Interviewer: Which surface does this antibody Fv cover on its target, the molybdopterin synthase sulfur carrier subunit from a Calditrichota bacterium?

The target is: MKVKVLFFALGRELVGAEELEMTLPEGAKAAMLIERINEQYPRFRELPSYMIAVNMVFADSGTVLTSGDEVAIIPPVSGG

The starting design is: VH: EVQLVESGGGLVQPKGSLKLSCAASGFTFSDYPMNWVRQAPGKGLEWVARIRAKRRNYVTYYADSVKDRFTISRDDSQSMLYLQMNNLKTEDTAMYYCVRGLPAYWGQGTSVTVSS VL: DIQMTQSPASLSASVGETVTITCRASGNIGKQLAWFQQKQGKSPQLLVYNADKLFDGVPSRFSGSGSGTQYSLKINSLQPEDFGSYYCQHVDEKLWTFGGGTKLEIK

Computed backbone of the complex, before any changes:
């Protein structure tokens, strides 16, 4: 399945992109998406905290993704 | 840091019009959905309107209480959010807050009083 | 449309006590819920998002819990600066719905 990942603020700088398309196994959770990002963009681990939103609604690492989802990685504060 | 500064509030007569503005800074404005939330004196919070980000074609949503009277809009080039309020009623008297979507950040509000 | 029923409407407690505020949704909202604090004369500030995630910079004495239709905000070891009003919010893709609020007064 294909999903779109959106990066904001520092996350965008650490990855070097505003968005990415990722291919994941059917039934994959957001945790797998984060693992894939950490593998491909090691600096992403420098992001101290972030919220996950799926289609701009609150989500977390346990959220099951479906094809066409937009997964936003949003730092909650710039100074935290 | 995220900053939202509302303006344009004031005293207006029933059936009058008023346009509120919100100046945003400290984040890429075009990336985020924006909202207006109001609070009547001594009352709770009431969501008024939402406008989605550019990537969602600026789709708008309104509370039933303001539908067809209020129009939310944005100017991403100026990082401005607007609320055009028409046919104002005394029940529209409130502090109006500009609120960024995810995560929620609030401005300090601008006061609107609808009175004869 | 989801309706949010918040209780109690007001609450008095002493410094050092633990208080719990509850919010019930009219249908399953899947932890799409936030908690806000509004101090007298100030705008609301985010405390908790996604039902149980503490927002950056919020003291750890605040915690959120719940699932389905029942959600709670707990404040341990109440401090004088915790005085004010608290609101739950359902966050939906289209619209937002707030609970009626809880006024917390410190004895």
């Amino acid at each position: 399945m294909k999903v779109k990942v959106l990066f904001f603020a520092l996350g965008r700088e650490l990855v070097g992109a505003e968005e990415l398309e990722m291919t994941l196994p059917e039934g994959a959770k957001a945790a797998m998406l984060i693992e894939r990002i950490n593998e491909q963009y090691p600096r992403f681990r420098e992001l101290p905290s972030y919220m996950i939103a799926v289609n701009m609604v609150f989500a977390d690492s346990g959220t099951v993704l479906t094809s066409g989802d937009e997964v936003a990685i949003i730092p909650p504060v710039s100074g935290g | 840091e995220v900053q939202l500064v509302e303006s344009g509030g004031g005293l207006v007569q029933p059936k009058g019009s008023l346009k509120l503005s919100c100046a945003a800074s400290g984040f890429t404005f075009s990336d985020y959905p924006m909202n207006w939330v109001r609070q009547a004196p001594g009352k709770g919070l009431e969501w008024v309107a939402r406008i989605r980000a550019k990537r969602r074609n600026y789709v708008t949503y309104y509370a039933d209480s303001v539908k067809d009277r209020f129009t939310i809009s944005r100017d991403d080039s100026q990082s401005m959010l607007y609320l055009q309020m028409n046919n104002l009623k005394t029940e529209d008297t409130a502090m109006y807050y500009c609120v960024r979507g995810l995560p929620a950040y609030w401005g300090q509000g601008t006061s609107v009083t609808v009175s004869s | 449309d989801i309706q949010m029923t918040q209780s109690p409407a007001s609450l008095s407690a002493s410094v050092g006590e633990t208080v719990t505020i509850t919010c019930r949704a009219s249908g399953n909202i899947g932890k799409q819920l936030a908690w806000f604090q509004q101090k007298q004369g100030k705008s609301p500030q985010l405390l908790v998002y996604n039902a149980d995630k503490l927002f950056d910079g919020v003291p750890s004495r605040f915690s959120g819990s719940g699932s389905g239709t029942q959600y709670s905000l707990k404040i341990n070891s109440l401090q004088p600066e915790d005085f004010g009003s608290y609101y739950c919010q359902h966050v939906d893709e289209k619209l937002w719905t707030f609970g009626g609020g809880t006024k917390l007064e410190i004895k």

Designer: It covers a hydrophobic patch of strands and loops, including target F8, M51, M56, V57 and F58, bordered by charged R12, E19 and E70. Binder residues are labelled heavy or light and numbered sequentially along each chain. All structures and binding outcomes here are computed predictions, not measurements.

Interviewer: Should I expect heavy R52Q with light K53N to change binding?

Designer: Yes, the prediction improves, making this mutant the current lead. Heavy Q52 now grazes target M56, while light 53 gives up a marginal contact with target D60, which forms a salt bridge with light K31. Neither substitution can be credited alone.

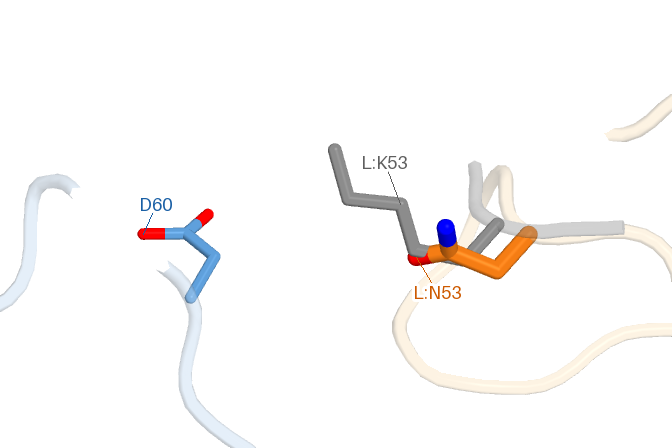
Light K53N near target D60, with the old side chain gray, the new one orange and the target blue. Only one of the repeated predictions is pictured each time, with dashes for its possible hydrogen bonds; the text follows the consensus of the predictions, so the two can differ.

Interviewer: How does heavy Y32E with heavy R55G stack up against the current lead?

Designer: Far behind in predicted binding. Heavy Y32 normally rests against target F8, while heavy R55 lies on target L6 and pairs with E19 and E70. The mutant cannot be placed reliably, plausibly because aromatic packing and charge pairing disappear together.

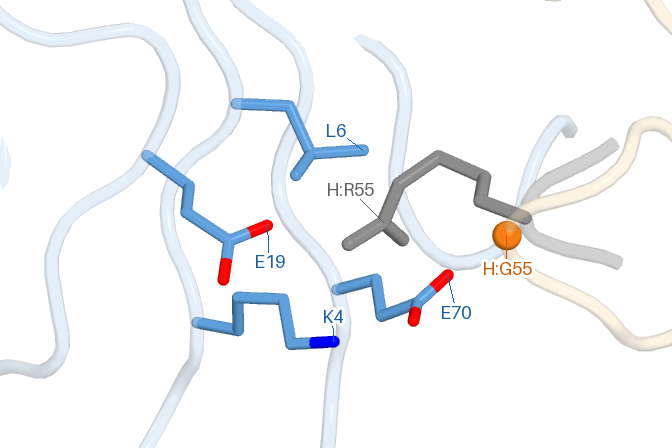
Heavy R55G with target K4, L6, E19 and E70.

Interviewer: Tell me if heavy D31I with light N50F compromises binding.

Designer: Yes, severely, the model suggests. Isoleucine cannot reproduce heavy D31's salt bridge to target R12, nor phenylalanine light N50's hydrogen bond to the target A59 backbone. No dependable bound arrangement emerges, and either loss could matter.

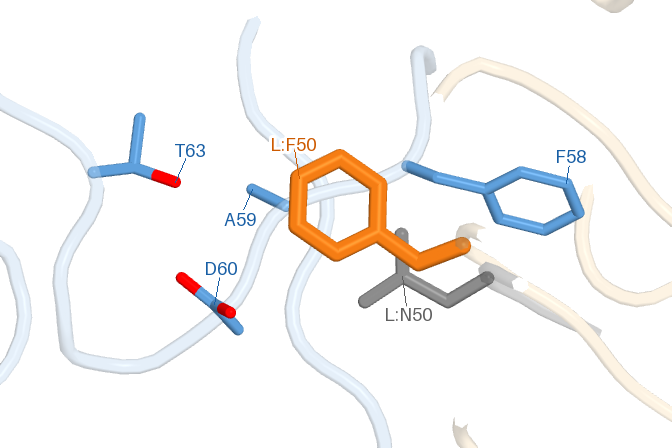
Light N50F with target F58, A59, D60 and T63.

Interviewer: Rate light L95Q as a modification.

Designer: Neutral for predicted binding, and it is not kept. Neither side chain holds a target contact. The bridge from light K31 to target D60 disappears, suggesting it is dispensable.

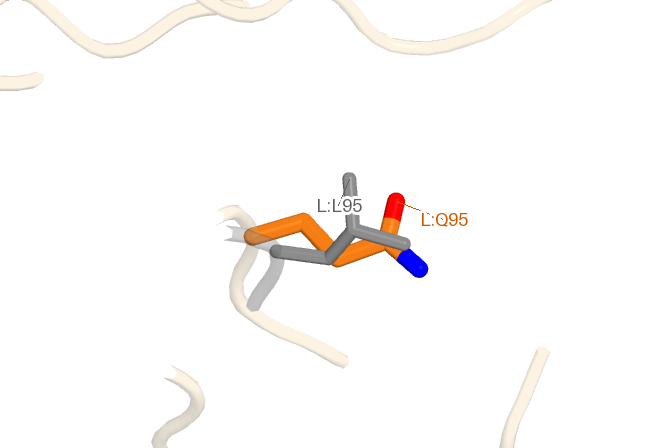
Light L95Q, with no target residue close enough to draw.

Interviewer: Would heavy Y32G leave binding intact?

Designer: No, predicted binding falls sharply. Glycine has no ring to lay against target F8. New contacts from light F55 to target M51 and light V91 to target V57 apparently cannot compensate.

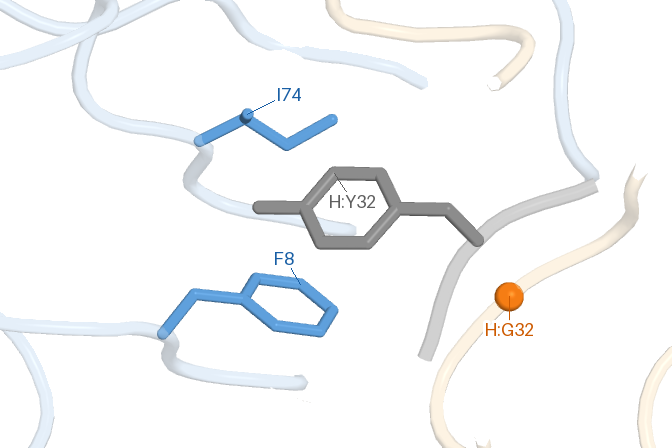
Heavy Y32G with target F8 and I74.

Interviewer: Where does heavy L102E with light D56E stand against the current lead?

Designer: Behind it, as modelled. Heavy 102 leaves target M56 and F58 for D60 and the S61 backbone, and the binder sits differently. Light E56 merely brushes target P76. A charge probably suits the hydrophobic patch poorly, though the pairing obscures the cause.

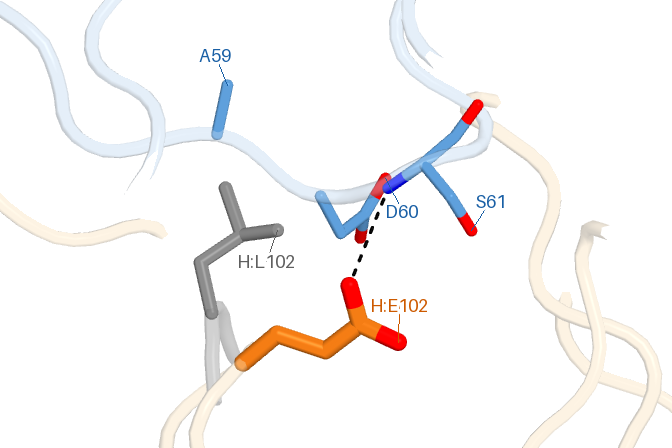
Heavy L102E with target A59, D60 and S61, the old binder overlaid on the new pose.

Interviewer: Does light F55L compromise binding?

Designer: No, predicted binding is intact. Both side chains only skim target P76, so there seems little to lose. The current lead keeps phenylalanine.

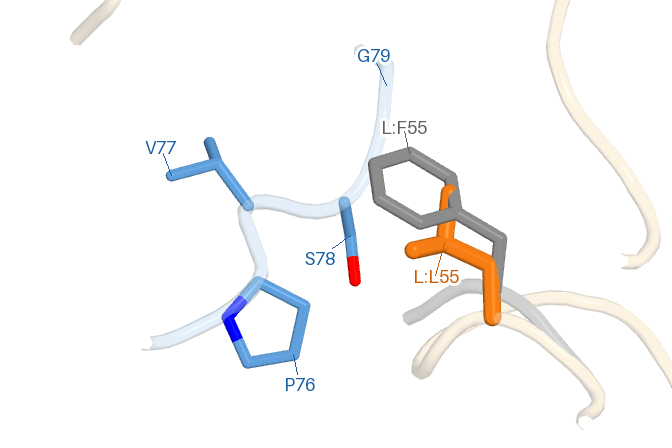
Light F55L with target P76, V77, S78 and G79.

Interviewer: How would you rate heavy Y32K?

Designer: Harmful, by prediction. Lysine trades packing against target F8 for a hydrogen bond to the target G80 backbone, and light V91 loses target F58. A flexible, charged chain seems a poor replacement for the ring.

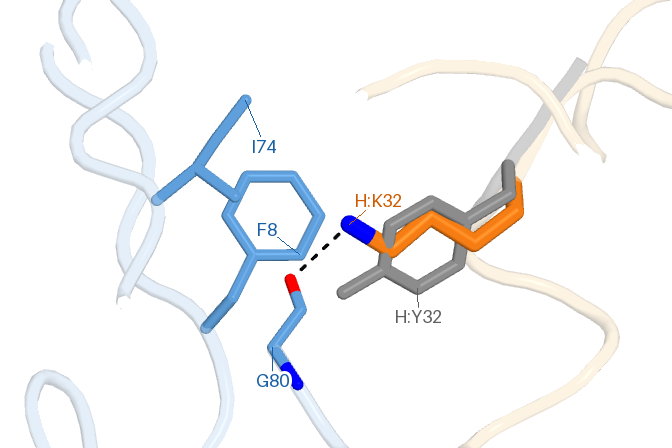
Heavy Y32K with target F8, I74 and G80.

Interviewer: Should I expect heavy Y32F with heavy A104E to change binding?

Designer: Yes, for the better in the model, and both enter the current lead. Heavy F32 keeps target F8 and adds I74. Heavy E104 reaches target F58, which alanine did not, perhaps using its longer carbon chain. Light F55 gains target M51 as heavy P103 loses it, and light V91 gains target V57. Light K31 loses its salt bridge, and light N50 its contact with target F58.

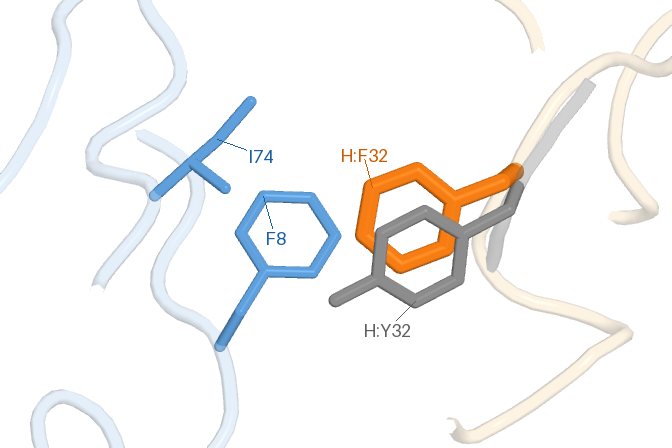
Heavy Y32F with target F8 and I74.

Interviewer: How does heavy D31V with heavy R56S compare?

Designer: It is predicted to trail the current lead. Heavy V31 still meets target F8 but cannot pair with R12, while heavy S56 loses arginine's hydrogen bond to target N55 and salt bridge to E70. Packing alone apparently cannot replace these polar links.

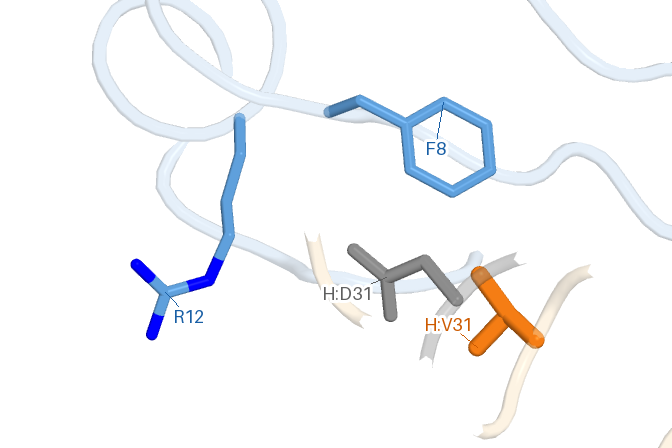
Heavy D31V with target F8 and R12.

Interviewer: Tell me if light Y49W with light F55Y compromises binding.

Designer: Yes, computed binding weakens. Both positions retain target M51, and light 49 retains target F58. Heavy E104 loses target F58, but other contacts form, including heavy L102 with target A53, so the contacts give no clear explanation.

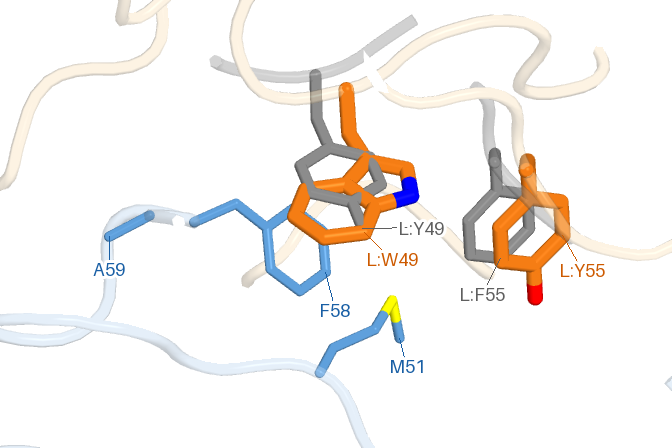
Light Y49W and light F55Y with target M51, F58 and A59.

Interviewer: Rate the reversion, heavy F32Y.

Designer: Most likely neutral, the prediction says, so phenylalanine stays. Tyrosine keeps target F8 but drops I74. Since either ring serves, the earlier gain probably comes from heavy A104E.

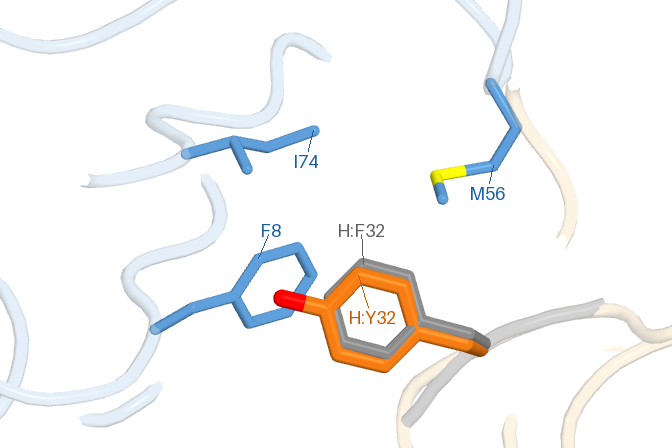
Heavy F32Y with target F8, M56 and I74.

Interviewer: Will heavy R100V leave binding intact or change it?

Designer: It changes predicted binding greatly, for the worse. Arginine only brushes target I74 and V77, and valine makes no lasting contact. That hardly explains so large a drop; arginine might support the shape of its loop.

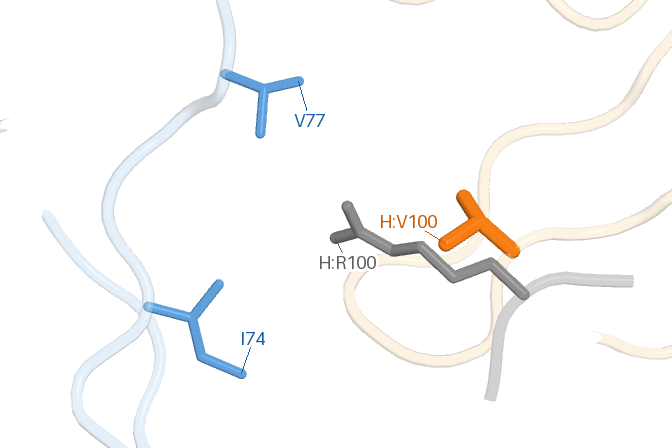
Heavy R100V with target I74 and V77.

Interviewer: How does heavy F32V with heavy R56S stack up?

Designer: Far behind the current lead, as computed. Heavy 32 loses target F8 and I74, and heavy 56 loses target N55 and E70. Valine is hydrophobic but probably too short, although its share of the damage is uncertain.

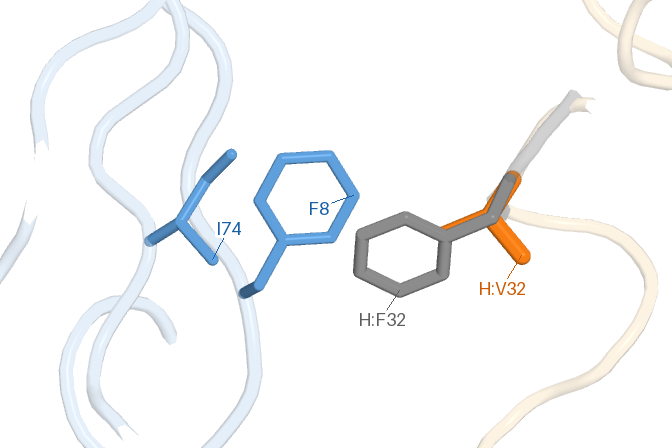
Heavy F32V with target F8 and I74.

Interviewer: Is binding compromised by heavy R55N with light Y49L?

Designer: Yes, a large loss is predicted. Heavy N55 hydrogen-bonds to target E70 but gives up L6 and the salt bridges to E19 and E70. Light L49 still touches target M51 and F58. The lost charge is a plausible cause, but the lost ring may contribute.

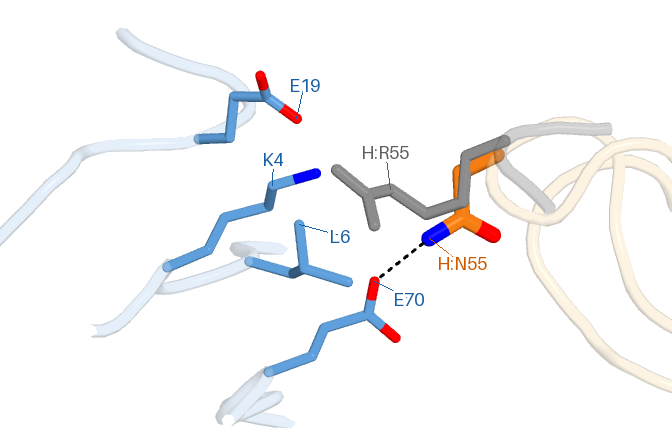
Heavy R55N with target K4, L6, E19 and E70.

Interviewer: What is your rating of heavy P33Y with heavy Y105F?

Designer: Harmful to expected binding. Heavy Y33 keeps target M56 and adds a hydrogen bond to its backbone, while heavy F105 keeps target V77. However, the binder shifts, separating heavy L102 from target M56 and heavy E104 from target F58, which may outweigh the gains.

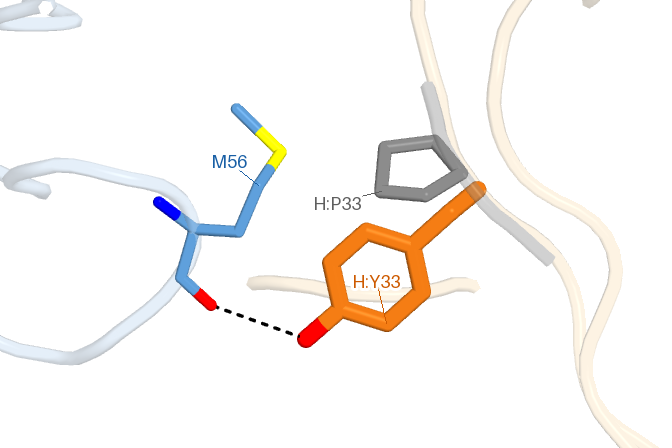
Heavy P33Y with target M56.

Interviewer: Should I expect heavy P103Y to change binding?

Designer: Yes, predicted binding improves, and this mutant becomes the current lead. Where proline has no stable contact, tyrosine lies against target F58 and hydrogen-bonds to its backbone, a good fit for a ring with a polar tip. Heavy L102 gains target A53 and I74, heavy F32 releases target I74, and light N53 meets target D60.

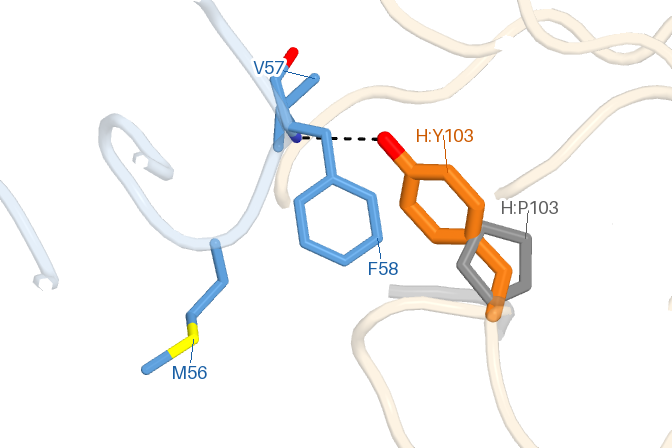
Heavy P103Y with target M56, V57 and F58.

Interviewer: How does heavy F32N with light Y49R fare against that?

Designer: Far behind in the prediction, with no trustworthy placement. Polar side chains replace the rings covering target F8, M51 and F58, probably undermining both hydrophobic contact areas at once.

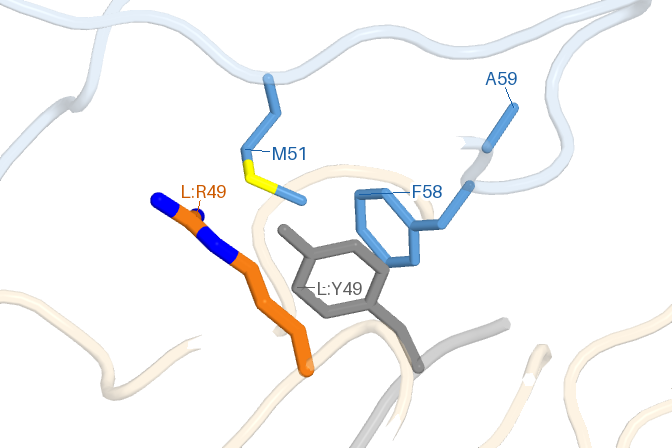
Light Y49R with target M51, F58 and A59.

Interviewer: Which design comes out best overall?

Designer: The one carrying heavy R52Q, Y32F, P103Y and A104E, plus light K53N. It is predicted to bind far better than the start, with a confidently modelled interface.

Its sequence is: VH: EVQLVESGGGLVQPKGSLKLSCAASGFTFSDFPMNWVRQAPGKGLEWVARIQAKRRNYVTYYADSVKDRFTISRDDSQSMLYLQMNNLKTEDTAMYYCVRGLYEYWGQGTSVTVSS VL: DIQMTQSPASLSASVGETVTITCRASGNIGKQLAWFQQKQGKSPQLLVYNADNLFDGVPSRFSGSGSGTQYSLKINSLQPEDFGSYYCQHVDEKLWTFGGGTKLEIK

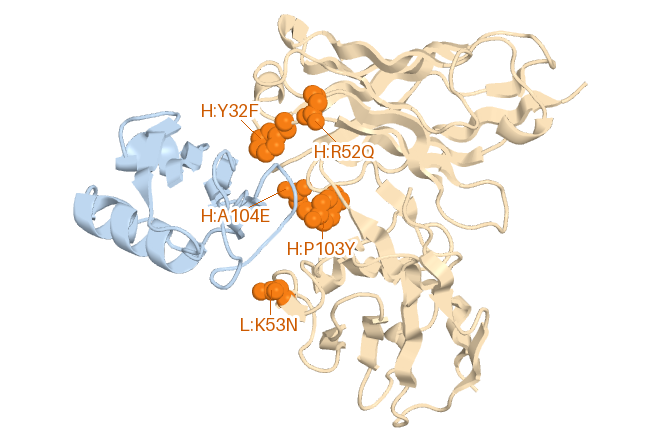
The whole final complex, target pale blue and binder pale orange, with side chains that differ from the start as orange spheres.

Interviewer: What does this target want from a binder?

Designer: The predictions favor surrounding target F58 and its hydrophobic neighbors with a nonpolar heavy L102, aromatic heavy Y103 and light Y49, and the long side chain of heavy E104. Target F8 calls for a ring at heavy 32, either phenylalanine or tyrosine.

At the rim, they favor complementary charges: heavy D31 for target R12, heavy R55 for target E19 and E70, and heavy R56 for target E70, though that evidence comes from paired substitutions. Heavy R100 is worth keeping despite its sparse contacts, whereas light 95 tolerates glutamine.

They argue against small or charged residues at heavy 32 and, less cleanly, against a charge at heavy 102 or added bulk that gains a contact while shifting the binder.